Client: My target is a bacterial plasmid stabilization protein: MKIVFLESSAPDVAWFRFYYQSVFPDGARRAGLQFKALQTTLAANPYAGHPSDTGRDVRELFIPRTPFTLIYRVTPQQIEVLRLWDTRRGDTF

My starting nanobody is: QVQLQESGGGLVQAGGSLRLSCAASEHISSIKAMGWFRQAPGKEREFVAAIVWIDGSTYYADSVKGRFTISRDNAKRTQYLQMSSLKPEDTAVYYCAASTLFLLVTEAEFYDYWGQGTQVTVSS

Where does it sit?

Consultant: Numbering each chain sequentially, CDR3 lies against a helical face of the target that includes F16, R17, R29, F35 and K36. CDR2 approaches the target's V13 and R17, and CDR1 its K2, I3, F5 and Q39. All the structures and binding changes here come from computation, not measurement.

Client: Is the substitution D112T, in CDR3, tolerated without loss of affinity?

Consultant: No, predicted affinity drops. The aspartate forms a salt bridge with the target's K36, while the uncharged threonine only grazes that lysine. The starting sequence remains our working design.

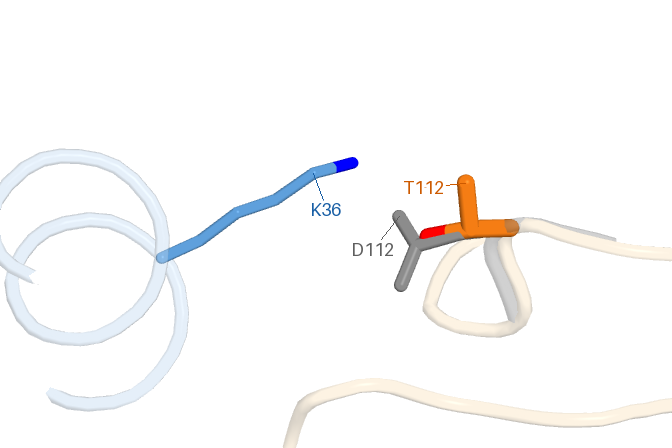
D112T beside the target's K36, with the old side chain gray, the new one orange and target residues blue. Throughout, dashed lines are the polar contacts of just the one model drawn; the text counts only contacts that most of the models share.

Client: Would L104Y, also in CDR3, be a step backward?

Consultant: Yes, predicted binding worsens. The leucine rests on the target's A28. Tyrosine may be too large or polar there, though this candidate has no reliable pose to check.

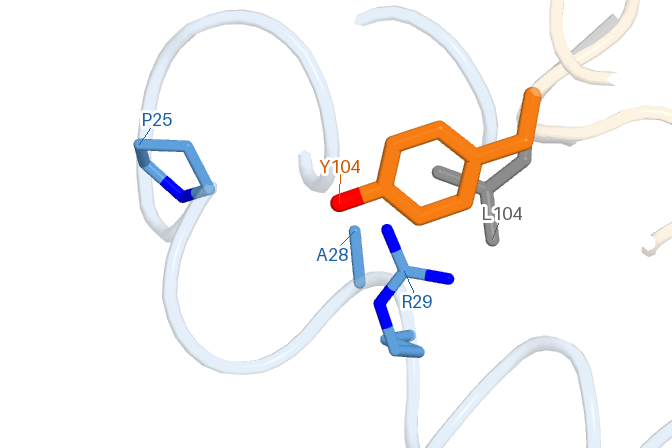
L104Y with the target's P25, A28 and R29.

Client: How does the neighboring L103A fare against the working design?

Consultant: Far worse, by prediction. The leucine nestles against the target's F16, R17, Y20 and A31. The candidate's placement is uncertain, but alanine is probably too short to cover that largely hydrophobic patch.

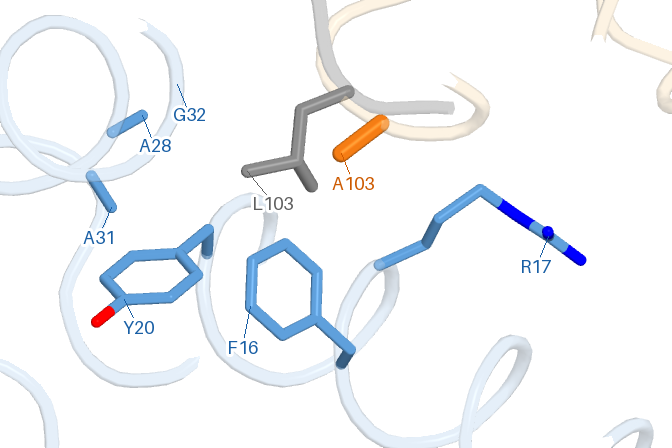
L103A with the target's F16, R17, Y20, A28, A31 and G32.

Client: Is D112R worse at binding than the working design?

Consultant: Yes, it is predicted to be much worse. No dependable pose emerges, but replacing the partner of the target's K36 with a positive charge plausibly turns attraction into repulsion.

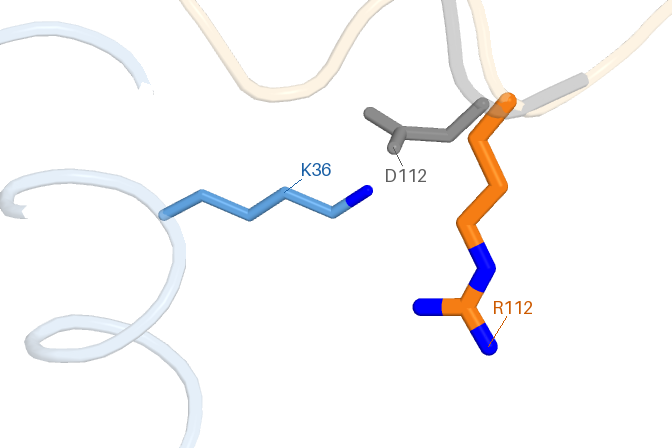
D112R with the target's K36.

Client: Is D112L tolerated?

Consultant: No, computed affinity falls, and the pose is unresolved. Leucine cannot form the salt bridge to the target's K36 either. Polar, positive and hydrophobic replacements all lose ground, which suggests the negative charge matters, so D112 stays.

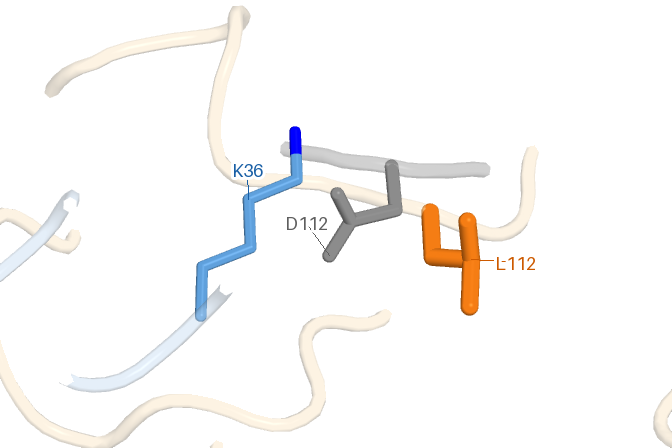
D112L with the target's K36.

Client: Would S29T, in CDR1, be a step backward?

Consultant: No, the prediction is more like standing still. The serine lies against the target's K2, and threonine only brushes it, apparently at no cost. The working design is unchanged.

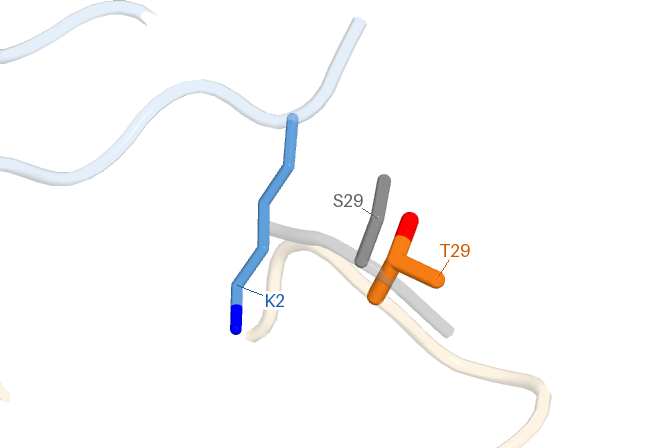
S29T with the target's K2.

Client: And how does S29M fare?

Consultant: About equally, in the model. Methionine keeps the contact with the target's K2, but its extra length brings no evident gain. This position seems permissive, and serine stays.

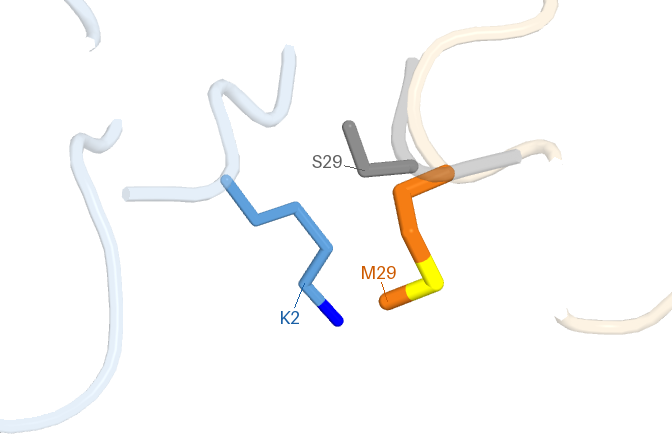
S29M with the target's K2.

Client: Is F102R, in CDR3, a worse binder than the working design?

Consultant: Yes, far worse in the prediction. The phenylalanine sits among the target's F5, V13, F16, R17, F35 and L84. The arginine candidate cannot be placed with confidence, but burying a charge in that mostly hydrophobic pocket, next to another arginine, is likely costly.

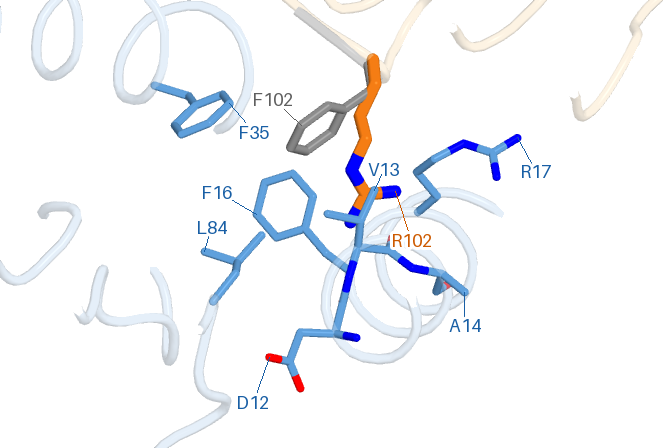
F102R laid onto the earlier design's pose, with target residues including V13, F16, R17, F35 and L84.

Client: Is L104E tolerated without loss of affinity?

Consultant: No, predicted affinity is lower. Glutamate might seem a match for the target's nearby R29, but no trustworthy pose shows such a pairing. Like tyrosine, it is more polar than leucine and may suit the target's A28 less well.

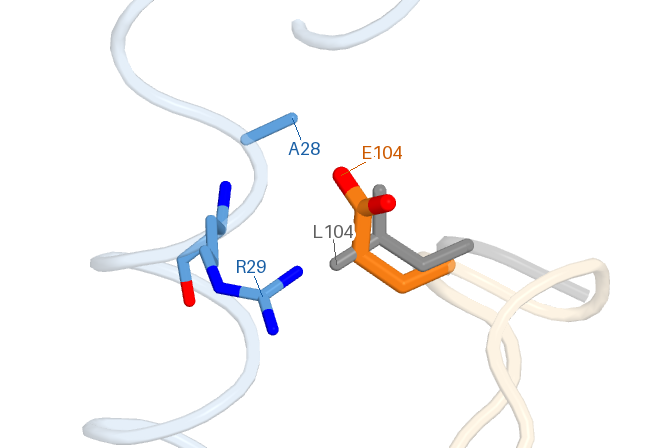
L104E with the target's A28 and R29.

Client: Would S30R, in CDR1, be a step backward?

Consultant: Yes, modelled binding weakens. The serine hydrogen bonds to the backbone of the target's I3, whereas arginine finds no lasting contact. The binder's K32 also loses its hydrogen bond to the target's Q39. A long, charged side chain probably fits poorly here.

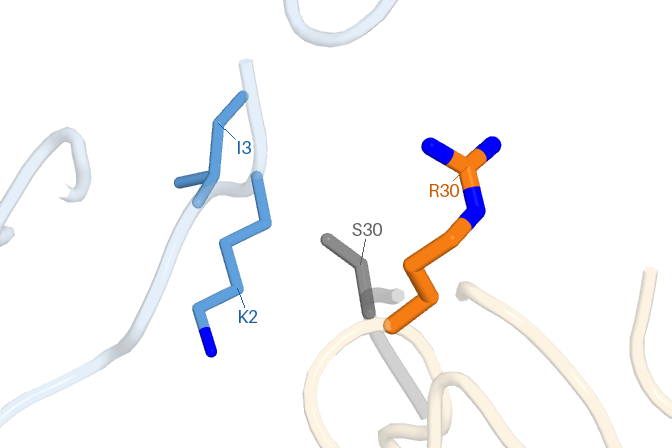
S30R with the target's K2 and I3.

Client: How does L101R, in CDR3, compare with the working design?

Consultant: It is predicted to fare far worse. The leucine lies along the target's G32, F35 and K36. The new pose is uncertain, but arginine would bring a positive charge onto a nonpolar surface beside a lysine. We still hold the starting sequence.

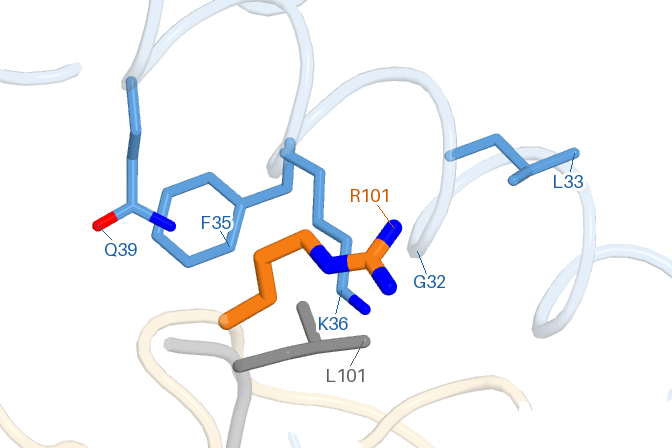
L101R laid onto the earlier design's pose, with the target's G32, L33, F35, K36 and Q39.

Client: Is K32Q, in CDR1, worse at binding than the working design?

Consultant: No, it is predicted to be better, and becomes the working design. Glutamine keeps the lysine's contact with the target's F5, though not its hydrogen bond to Q39. The binder's T100 gains a hydrogen bond to the target's K36, while S57 loses its bond to the target's R17 and L103 leaves the target's A31. These mixed changes don't settle the cause, but shedding a positive charge may help at a site rich in lysine and arginine.

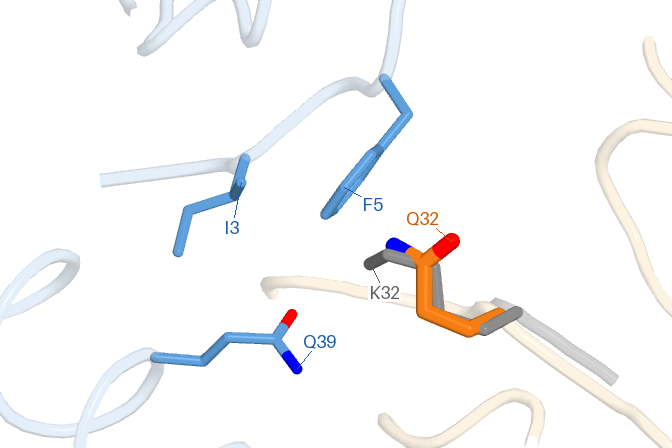
K32Q with the target's I3, F5 and Q39.

Client: Is L101W tolerated on that background?

Consultant: No, expected affinity declines, so leucine stays. Tryptophan keeps the contacts with the target's G32, F35 and K36 and reaches F16 and A31 as well, but the binder's T100 loses its hydrogen bond to K36. The bulky ring may nudge the loop out of place.

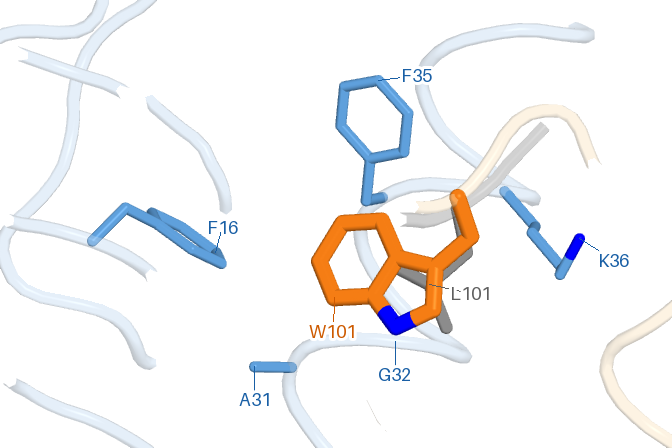
L101W with the target's F16, A31, G32, F35 and K36.

Client: Would E109Q, in CDR3, be a step backward?

Consultant: No, predicted binding holds about level. The salt bridge to the target's R29 gives way to glancing contact with R29 and K36, and the binder's T100 and F110 lose their hold on K36. The contacts don't explain why this costs so little. With nothing gained, E109 stays.

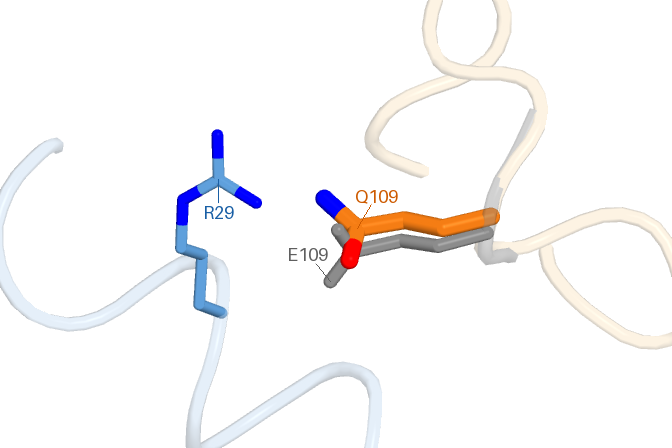
E109Q with the target's R29.

Client: How does S30V fare against the working design?

Consultant: Far better, by prediction, and it is carried forward alongside K32Q. In the working design, the serine now hydrogen bonds to the target's Q39. Valine instead packs against the target's I3 and Q39, and the binder's Q32 picks up a hydrogen bond to Q39, although L104 slips off the target's A28. A compact hydrophobic group seems to fill a space that suits neither serine nor arginine as well, perhaps also freeing Q39 to pair with Q32.

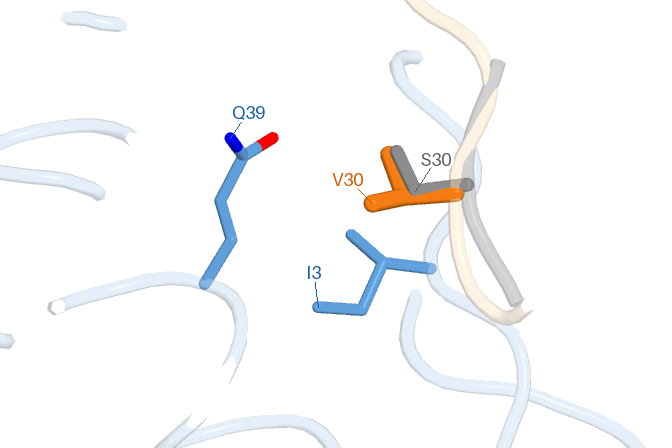
S30V with the target's I3 and Q39.

Client: Is F102S a worse binder than this working design?

Consultant: Yes, computed binding is much weaker. Serine touches only the target's R17, giving up the backbone hydrogen bond to it and the packing against F5, V13, F16, F35 and L84. The binder's Y59 and L104 regain contact with the target's Q21 and A28, respectively, without making up the loss. Together with F102R, this suggests the pocket needs a large hydrophobic occupant, so F102 stays.

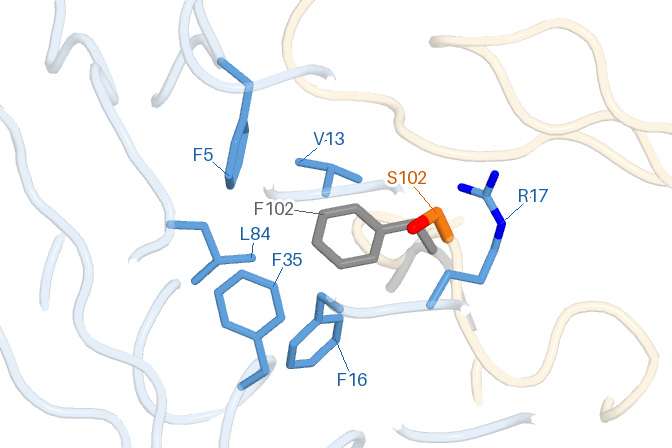
F102S with the target's F5, V13, F16, R17, F35 and L84.

Client: Is F110L, in CDR3, tolerated without loss of affinity?

Consultant: Yes, and predicted affinity even improves, making this the working design. Leucine keeps the backbone hydrogen bond to the target's K36 but drops the ring's packing against R29, L33 and K36. The binder's F102 also loses touch with the target's F5. The smaller side chain may let the loop settle more easily, but the contacts themselves don't account for the gain.

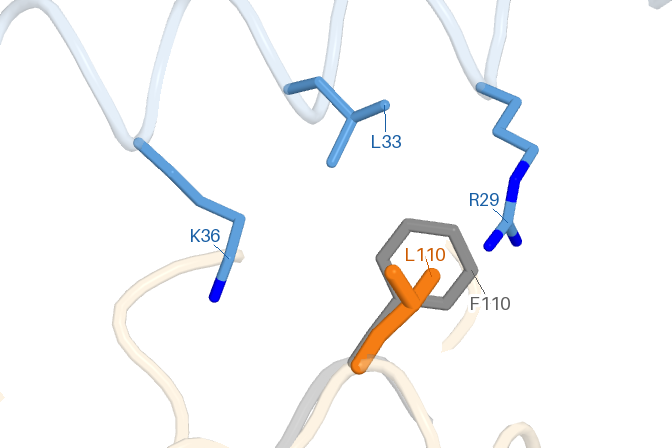
F110L with the target's R29, L33 and K36.

Client: Which design comes out best overall?

Consultant: The one combining S30V, K32Q and F110L, which is predicted to bind far better than the start and has a confidently modelled interface: QVQLQESGGGLVQAGGSLRLSCAASEHISVIQAMGWFRQAPGKEREFVAAIVWIDGSTYYADSVKGRFTISRDNAKRTQYLQMSSLKPEDTAVYYCAASTLFLLVTEAELYDYWGQGTQVTVSS

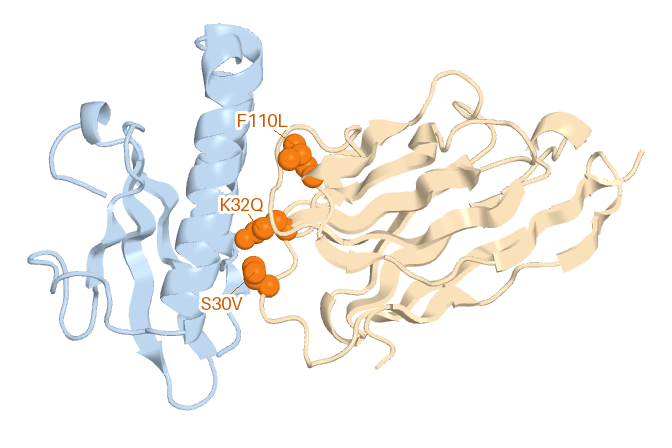
The whole final complex, with the target pale blue, the binder pale orange and the side chains that differ from the start as orange spheres.

Client: So what does this target want from a binder?

Consultant: The predictions favor a hydrophobic core in CDR3. The binder's F102 fills the pocket formed by the target's V13, F16, F35 and L84, flanked by L101 against G32 and F35, and L103 against F16 and Y20. Leucine is also preferred at binder position 104, and over phenylalanine at 110.

Around that core, they favor aspartate at 112, paired with the target's K36. In CDR1, they favor a compact hydrophobic residue at 30, against the target's I3, and neutral glutamine at 32, by its F5 and Q39. Binder position 29 and the charge at 109 appear to matter less. CDR2 adds I54 packing and a salt bridge from D55 to the target's R17, though no candidate tests either.

The predictions count against arginine at 30, 101, 102 or 112, shrinking 102 or 103, tryptophan at 101, and tyrosine or glutamate at 104. Fit and charge seem to matter more than simply touching more of the target.